Biochemist: The target is an acylphosphatase from Microbacterium: MRRVRVVVEGVVQGVGFRWSTARQAERRDVVGWVRNAGADRVEAELEGGSDAVDAVVDWMRQGPTGSRVDDIAIEEIAPTGATAFELRPSV

The starting antibody Fv, its heavy (HC) and light (LC) chains each numbered sequentially, is: VH: QVQLQESGPGLVQPSQSLSITCTVSGFSVKRSELHWVRQSPGKGLEWLGVILLAGITLYNAAFISRLSISKDNSKSQVFFKMNSLQTNDTAIYFCVRFEFGGVFTRYWGQGTLVTVSA VL: DVLMTQTPLSLPVSLGDQASISCRSSQTLLQSDGDTELEWYLQKPGQSPKLLIYKVSNRYSGVPDRFSGSGSGTDFTLKISRVEAADLGVYYCFQDNQTPPTFGGGTKLEIK

Here is the predicted structure of the unmutated complex.
Amino acid sequence: MRRVRVVVEGVVQGVGFRWSTARQAERRDVVGWVRNAGADRVEAELEGGSDAVDAVVDWMRQGPTGSRVDDIAIEEIAPTGATAFELRPSV
Amino acid sequence: QVQLQESGPGLVQPSQSLSITCTVSGFSVKRSELHWVRQSPGKGLEWLGVILLAGITLYNAAFISRLSISKDNSKSQVFFKMNSLQTNDTAIYFCVRFEFGGVFTRYWGQGTLVTVSA
Amino acid sequence: DVLMTQTPLSLPVSLGDQASISCRSSQTLLQSDGDTELEWYLQKPGQSPKLLIYKVSNRYSGVPDRFSGSGSGTDFTLKISRVEAADLGVYYCFQDNQTPPTFGGGTKLEIK
Repeated sequence: MRRVRVVVEGVVQGVGFRWSTARQAERRDVVGWVRNAGADRVEAELEGGSDAVDAVVDWMRQGPTGSRVDDIAIEEIAPTGATAFELRPSV
Repeated sequence: QVQLQESGPGLVQPSQSLSITCTVSGFSVKRSELHWVRQSPGKGLEWLGVILLAGITLYNAAFISRLSISKDNSKSQVFFKMNSLQTNDTAIYFCVRFEFGGVFTRYWGQGTLVTVSA
Repeated sequence: DVLMTQTPLSLPVSLGDQASISCRSSQTLLQSDGDTELEWYLQKPGQSPKLLIYKVSNRYSGVPDRFSGSGSGTDFTLKISRVEAADLGVYYCFQDNQTPPTFGGGTKLEIK
């Protein structure tokens, strides 16, 4: 089990980014959360098998149609044993 | 064998609410989503919304103000509610299970006809 | 929303003919992970749609090899090499690359 913190920056809000991330995560048995942050960021934590987490991160580099990802930051963090994927409130 | 069965009211009067229950039988360990689709003479097939495994929902923007999808995992049921029905909401309503993790599998219910008439 | 335009709306054939059905999307269907989520369905009267082709060109389990799908970008085609009576009905294309997922308007395959 591997867990990462991900921050994407760009035109990433109002384009279905959070929902699409949740869908990609669930398709690959990845748990964690996603939220909007500020005006131009989406933040997530992703936990699952290393290949599955990598696949979700790779999708987040592209984002859904209508988005533009200008930057992505990825940090390895300790797994928490989460059991589900959540949409969290914006910050 | 995964099977889906929609149970709805058949006839509804304008301005009333529609409630449909989709009962899912034949359990699968695969990851899945439960979608709602309707079919009408005027608009053909229209996607209405989806509920993900963890309960996260997304609705078609045209319906978001009056549509609610929820589920009860212990009963293997997904609930569809749509408010403020009008005659152009007359359609066959389907629940559709999308399965992931292997071969693409799509399970459609038989559909339930909902007629909105004064 | 992505508009899916099918042509023709009606396709009269004789049994044994080859049939070809076109589906065009109003926007390019992206392959960000190498896949285009484009599906073909057949609906017979009184039945729900049944999946024939997924991800442009993959036949669903149990679908005869006389059905084939092809295309990329905005242009997609379903071909039936020898039409049988069981193939008659309405064909729909469907995309799930962009939210909301959308269906084509349908193509009725019918006997001349």

Structural biologist: Every structure here is computed, and every binding outcome is predicted from it rather than measured.

Biochemist: Where does glycine in place of HC Leu58 land relative to the starting design?

Structural biologist: Above it in the predictions, becoming the running best. This CDR-H2 leucine rests against the target's helical Trp19. Glycine hardly reaches that ring, but HC Trp47 and LC Thr99 now meet it, so removing bulk probably lets it settle closer.

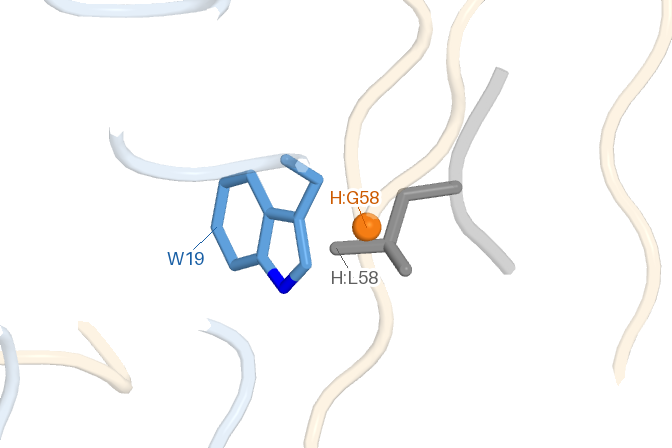
Glycine in place of HC Leu58 beside target Trp19, with the old side chain gray, the new orange and the target blue. Dashes in these pictures mark polar contacts in a single prediction; the discussion ignores those that don't recur across predictions.

Biochemist: Do glycine in place of HC Ala54, tyrosine in place of HC Gly58 and serine in place of LC Asp35 strengthen the hold?

Structural biologist: No, predicted binding gets far weaker. HC Gly54 keeps the backbone hydrogen bond to target Glu26, and LC position 35 stays unengaged. HC Tyr58 meets target Trp19 while HC Trp47 loses it, suggesting crowding, though no edit is isolated.

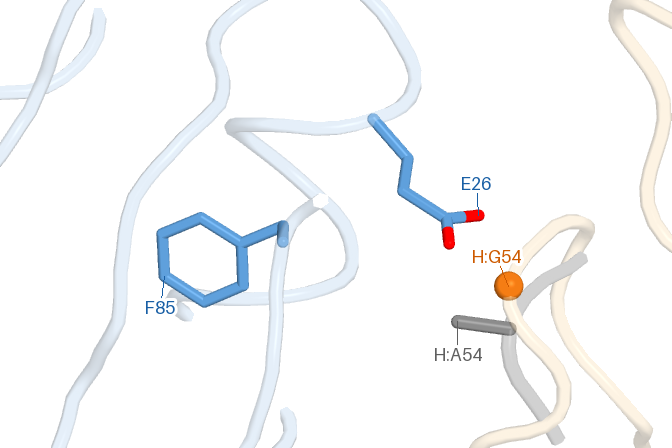
Glycine in place of HC Ala54, with target Glu26 and Phe85.

Biochemist: Tell me plainly whether valine in place of HC Leu52, arginine in place of HC Gly58 and histidine in place of HC Phe98 help or harm.

Structural biologist: They harm predicted binding badly. HC Leu52 normally covers the target's Ala22, Arg23 and Glu26, but this variant cannot be placed reliably, so contacts offer no explanation.

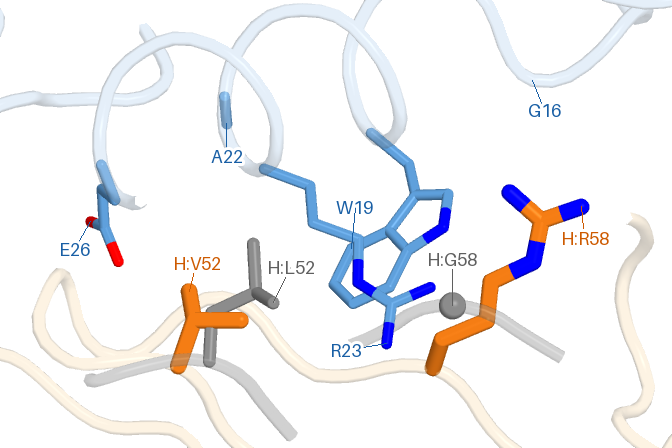
Valine and arginine in place of HC Leu52 and Gly58, with target Gly16, Trp19, Ala22, Arg23 and Glu26.

Biochemist: Which direction does binding move with histidine in place of LC Thr99?

Structural biologist: Downward, by prediction. Like threonine, this CDR-L3 histidine contacts target Trp19, but HC Trp47 no longer does. The larger side chain may intrude on their shared space.

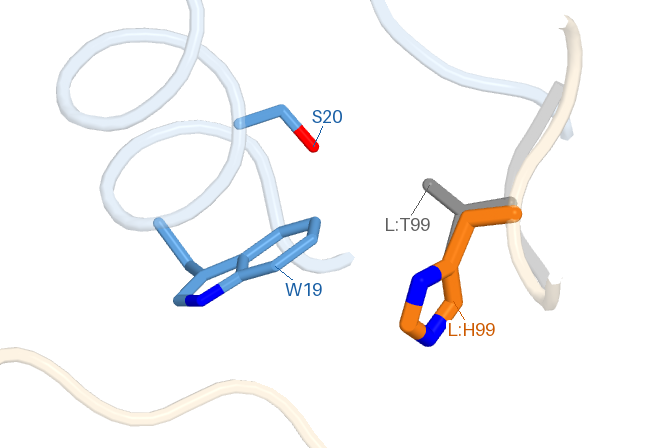
Histidine in place of LC Thr99, with target Trp19 and Ser20.

Biochemist: Where does lysine in place of HC Leu53 land?

Structural biologist: Above the running best in the predictions, so it carries forward. The backbone hydrogen bond to target Glu26 remains, and lysine adds side-chain contact there. A long, positive side chain plausibly suits this acidic spot.

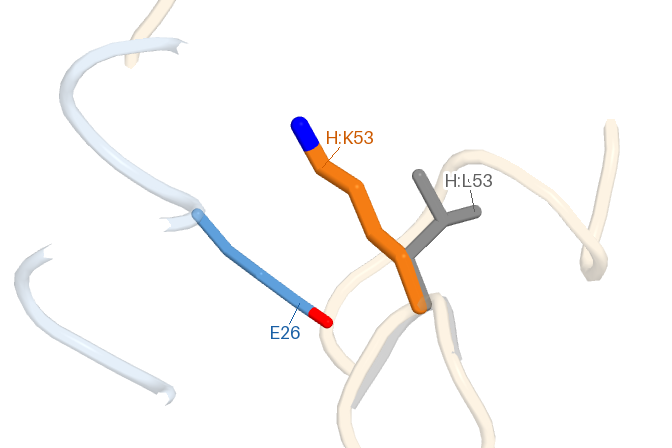
Lysine in place of HC Leu53, with target Glu26.

Biochemist: Does glutamate in place of LC Asp35 strengthen binding?

Structural biologist: No, predicted binding stays roughly where it is, and the edit is set aside. Neither acid makes lasting target contact from this CDR-L1 position.

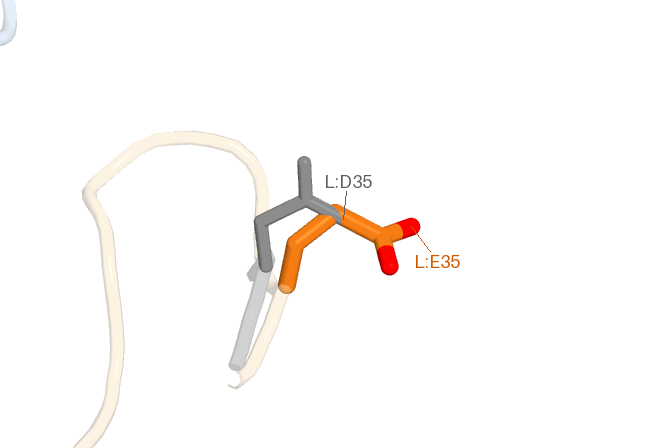
Glutamate in place of LC Asp35, with no target residue near enough to draw.

Biochemist: Do serine in place of HC Glu33, tyrosine in place of LC Asp96 and glutamate in place of LC Pro101 help or harm?

Structural biologist: They harm predicted binding severely. Both replaced acids form salt bridges with target Arg23, while the proline makes no stable contact. Losing those bridges is a plausible cause, but the variant's placement is too uncertain to tell.

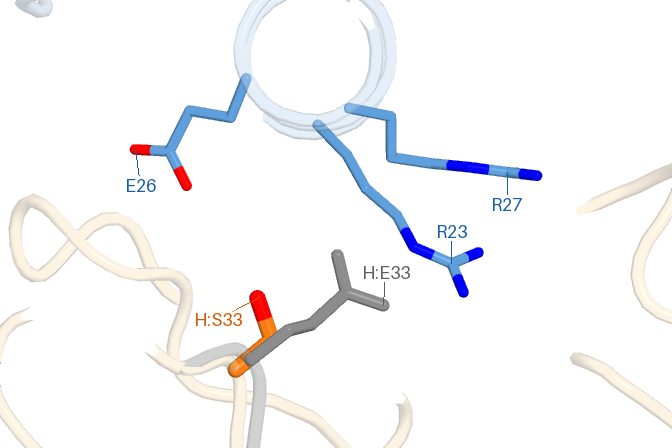
Serine in place of HC Glu33, overlaid on the earlier pose, with target Arg23, Glu26 and Arg27.

Biochemist: Which way does binding move with tyrosine in place of HC Phe100?

Structural biologist: Nowhere; the prediction stays about flat, and phenylalanine remains. This CDR-H3 ring lies against target Arg27 either way. Tyrosine adds a hydrogen bond to target Arg23 without evident benefit.

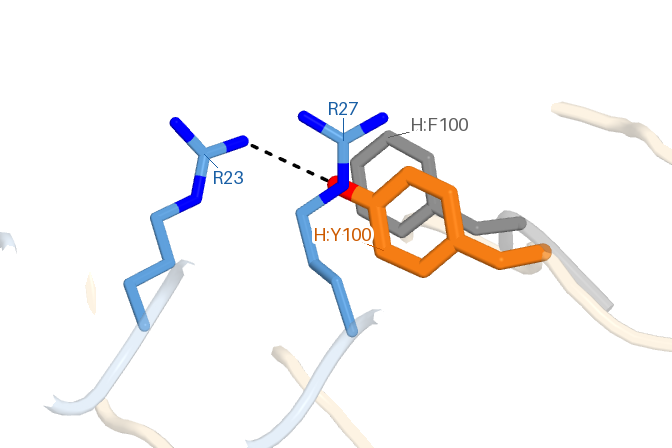
Tyrosine in place of HC Phe100, with target Arg23 and Arg27.

Biochemist: Where does arginine in place of HC Ile56 land?

Structural biologist: Far below the running best, by prediction. Isoleucine spans the target's helical Trp19 and Ala22 and its strand residues Glu86 and Leu87. Arginine keeps only Leu87, and HC Leu52 and Lys53 lose target Glu26. A long, charged side chain seems to fit this largely nonpolar patch poorly.

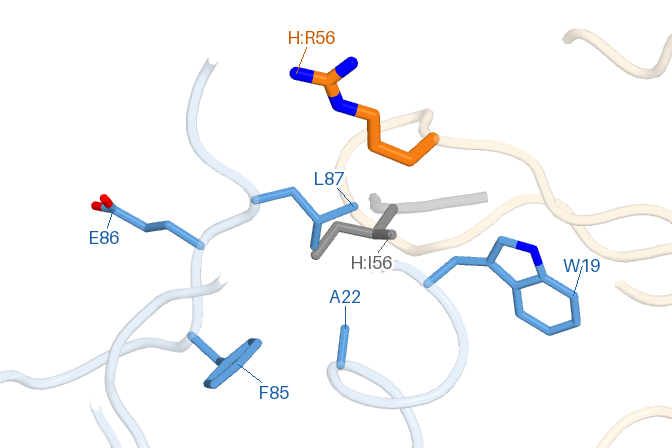
Arginine in place of HC Ile56, with target Trp19, Ala22, Phe85, Glu86 and Leu87.

Biochemist: Do valine in place of HC Gly101, asparagine in place of LC Asp33 and histidine in place of LC Thr99 strengthen binding?

Structural biologist: No, predicted binding weakens. Valine merely grazes target Arg27, asparagine forfeits a salt bridge with target Arg28, and histidine loses a backbone hydrogen bond to target Thr65. HC Lys53 gains a bridge to target Asp29, but HC Trp47 again leaves target Trp19. Blame cannot be apportioned.

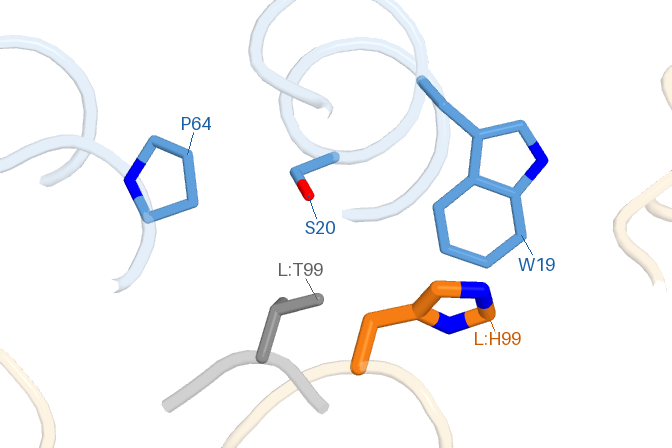
Histidine in place of LC Thr99, with target Trp19, Ser20 and Pro64.

Biochemist: Does tryptophan in place of HC Ile56 help or harm?

Structural biologist: It harms predicted binding. Like arginine, it retains only target Leu87, and HC Leu52 slips off target Ala22 and Glu26. Shape apparently matters here as well as hydrophobicity.

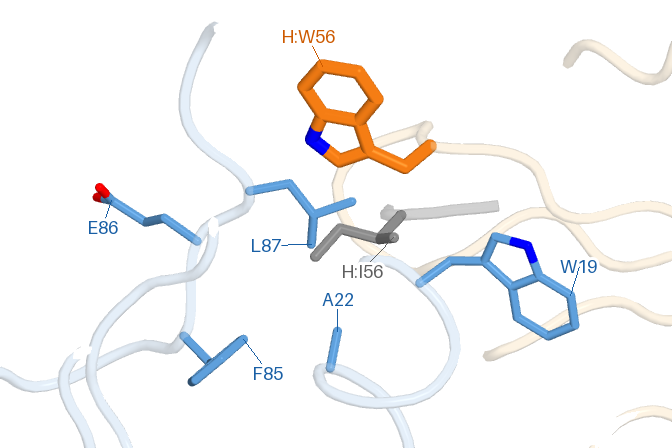
Tryptophan in place of HC Ile56, with target Trp19, Ala22, Phe85, Glu86 and Leu87.

Biochemist: Which way does binding move with phenylalanine in place of HC Ile56, tyrosine in place of HC Phe98 and histidine in place of LC Glu37?

Structural biologist: Sharply downward, by prediction. Phenylalanine keeps isoleucine's contacts and adds target Val34 and Phe85, while HC position 98 still only brushes target Arg23. Histidine gives up the salt bridge to target Arg27, which may contribute, though the edits are inseparable.

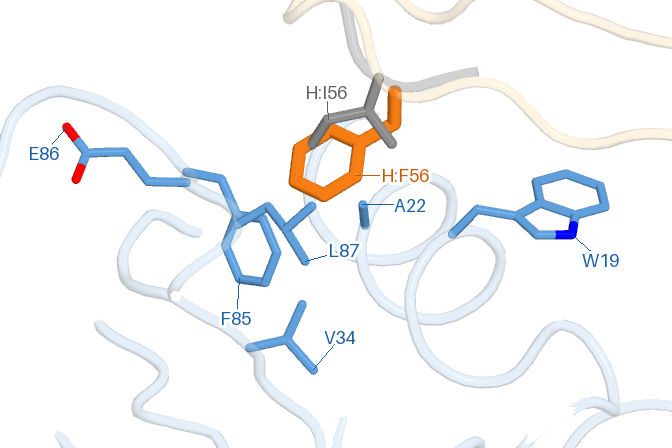
Phenylalanine in place of HC Ile56, with target Trp19, Ala22, Val34, Phe85, Glu86 and Leu87.

Biochemist: Where does the variant with phenylalanine in place of HC Tyr59, arginine in place of HC Phe98 and proline in place of LC Asp96 land?

Structural biologist: Far below the running best in the predictions. HC position 59 still just skims target Trp19. Arginine brings positive charge near target Arg23, while proline trades a salt bridge there for a backbone hydrogen bond. Both changes plausibly hurt.

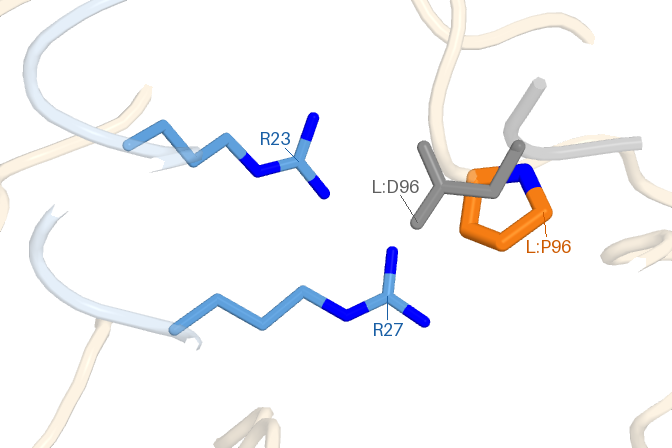
Proline in place of LC Asp96, with target Arg23 and Arg27.

Biochemist: Does aspartate in place of HC Glu33 strengthen binding?

Structural biologist: No, predicted binding gets much weaker. The shorter CDR-H1 acid loses the salt bridge and packing with target Arg23 and sits near like-charged target Glu26, whose hydrogen bonds to the HC Lys53 and Ala54 backbone vanish. Reach seems to matter alongside charge.

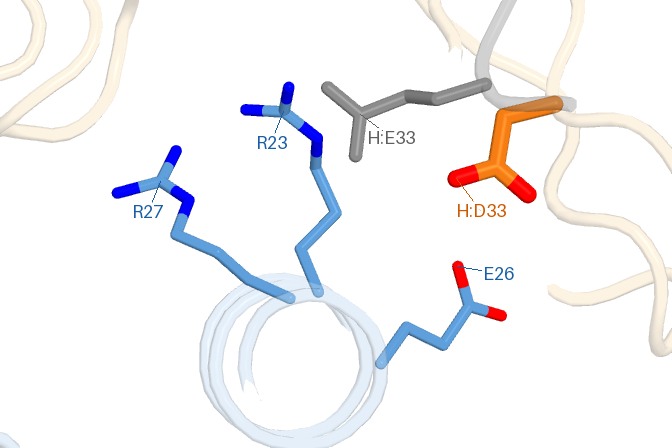
Aspartate in place of HC Glu33, with target Arg23, Glu26 and Arg27.

Biochemist: Do isoleucine in place of HC Leu52, serine in place of HC Gly58 and leucine in place of LC Asp96 help or harm?

Structural biologist: They harm predicted binding greatly. Isoleucine shifts from target Arg23 toward target Trp19, serine meets Trp19 as HC Trp47 loses it, and leucine cannot preserve the salt bridge to Arg23. Any of these could contribute.

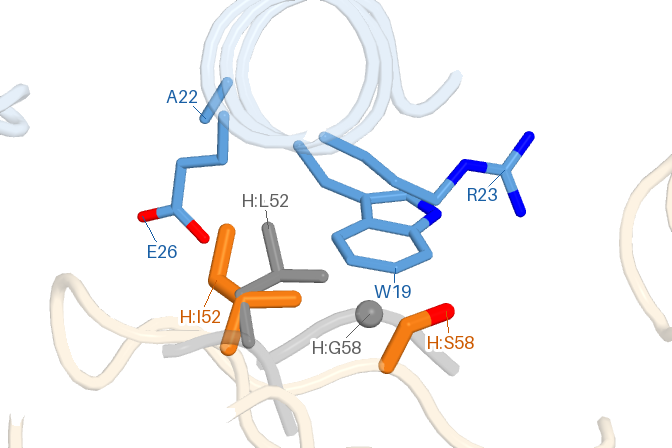
Isoleucine and serine in place of HC Leu52 and Gly58, with target Trp19, Ala22, Arg23 and Glu26.

Biochemist: Which direction does binding move with serine in place of HC Leu52?

Structural biologist: Steeply downward, by prediction. Serine hydrogen-bonds to target Glu26 but surrenders leucine's coverage of the helix, and target Arg27 switches its salt bridge from LC Glu37 to Asp96. A polar contact apparently cannot replace leucine's nonpolar fit.

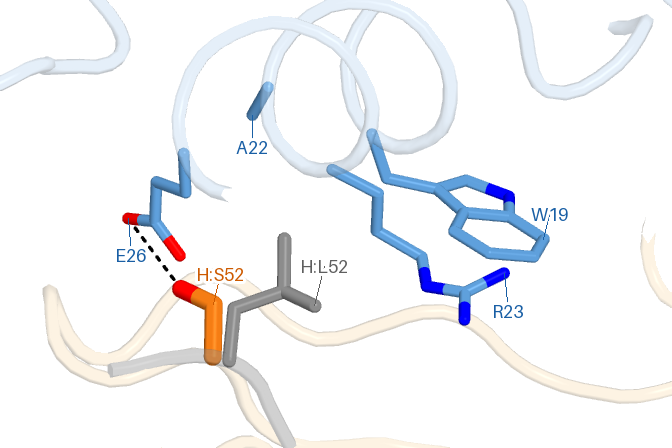
Serine in place of HC Leu52, with target Trp19, Ala22, Arg23 and Glu26.

Biochemist: Where does the variant with tyrosine in place of HC Phe100, glutamate in place of LC Asp35 and tyrosine in place of LC Glu37 land?

Structural biologist: Above the running best in the predictions, and all three edits carry forward. HC Tyr100 again hydrogen-bonds to target Arg23, and LC Glu35 stays unengaged. LC Tyr37 exchanges the salt bridge with target Arg27 for a hydrogen bond, while LC Gln31 and Ser32 gain target Trp59. The first two edits are neutral alone, which points toward LC Tyr37 or the combination without separating them.

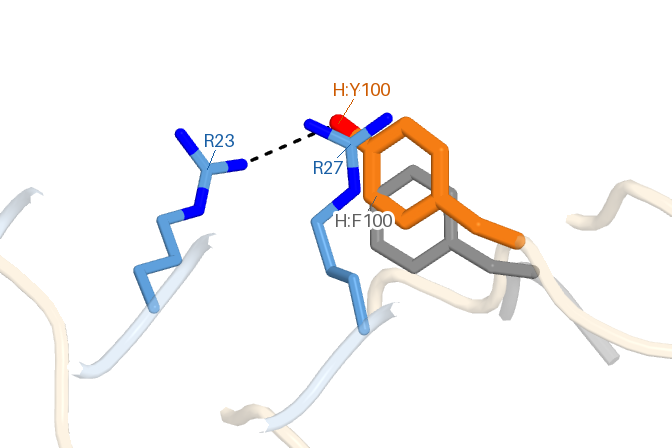
Tyrosine in place of HC Phe100, with target Arg23 and Arg27.

Biochemist: On this background, does histidine in place of LC Thr99 strengthen binding?

Structural biologist: No, predicted binding gets far weaker. The backbone hydrogen bond to target Thr65 disappears, and HC Trp47 and Ile56 lose target Trp19, although the HC Thr57 backbone gains a hydrogen bond to it. Crowding again seems likely.

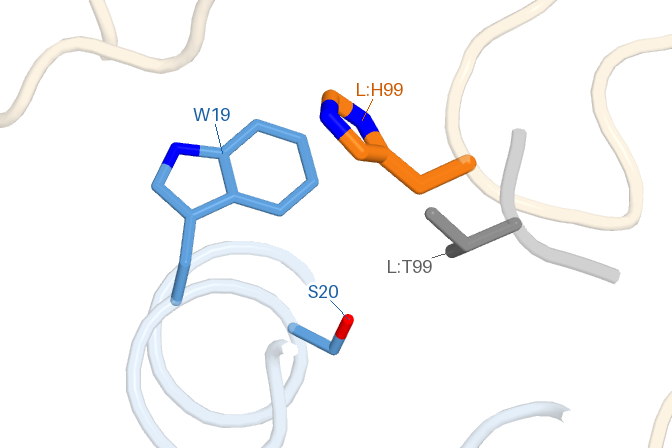
Histidine in place of LC Thr99, with target Trp19 and Ser20.

Biochemist: Which design is best overall?

Structural biologist: The one with HC Lys53, Gly58 and Tyr100 and LC Glu35 and Tyr37, confidently modelled and predicted to bind far better than the start: VH: QVQLQESGPGLVQPSQSLSITCTVSGFSVKRSELHWVRQSPGKGLEWLGVILKAGITGYNAAFISRLSISKDNSKSQVFFKMNSLQTNDTAIYFCVRFEYGGVFTRYWGQGTLVTVSA VL: DVLMTQTPLSLPVSLGDQASISCRSSQTLLQSDGETYLEWYLQKPGQSPKLLIYKVSNRYSGVPDRFSGSGSGTDFTLKISRVEAADLGVYYCFQDNQTPPTFGGGTKLEIK

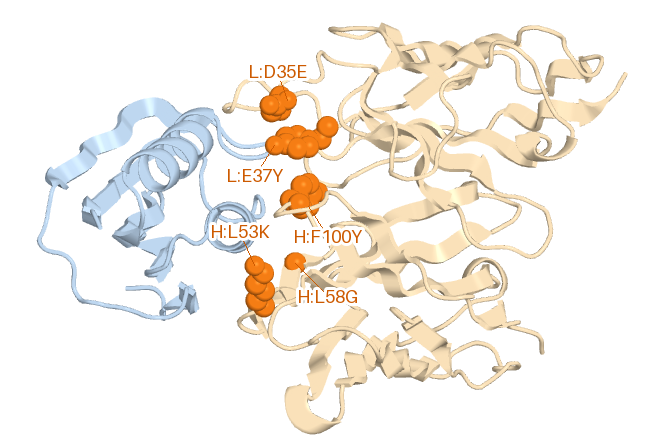
The final complex, with the target pale blue, the binder pale orange and the changed side chains as orange spheres.

Biochemist: What does this target want from a binder?

Structural biologist: The predictions favor room for target Trp19, with glycine at HC position 58 and threonine at LC position 99 letting HC Trp47 reach it. They favor aliphatic HC Leu52 along the helix, HC Ile56 between helix and strand, and HC Lys53 beside target Glu26.

The target's arginines appear to want acids or hydrogen-bonding partners: HC Glu33 and LC Asp96 for Arg23, LC Asp33 for Arg28, and LC Tyr37 with an aromatic ring at HC position 100 for Arg27. The predictions argue against crowding Trp19, enlarging HC Ile56, shrinking HC Leu52, and shortening or removing the acids facing Arg23.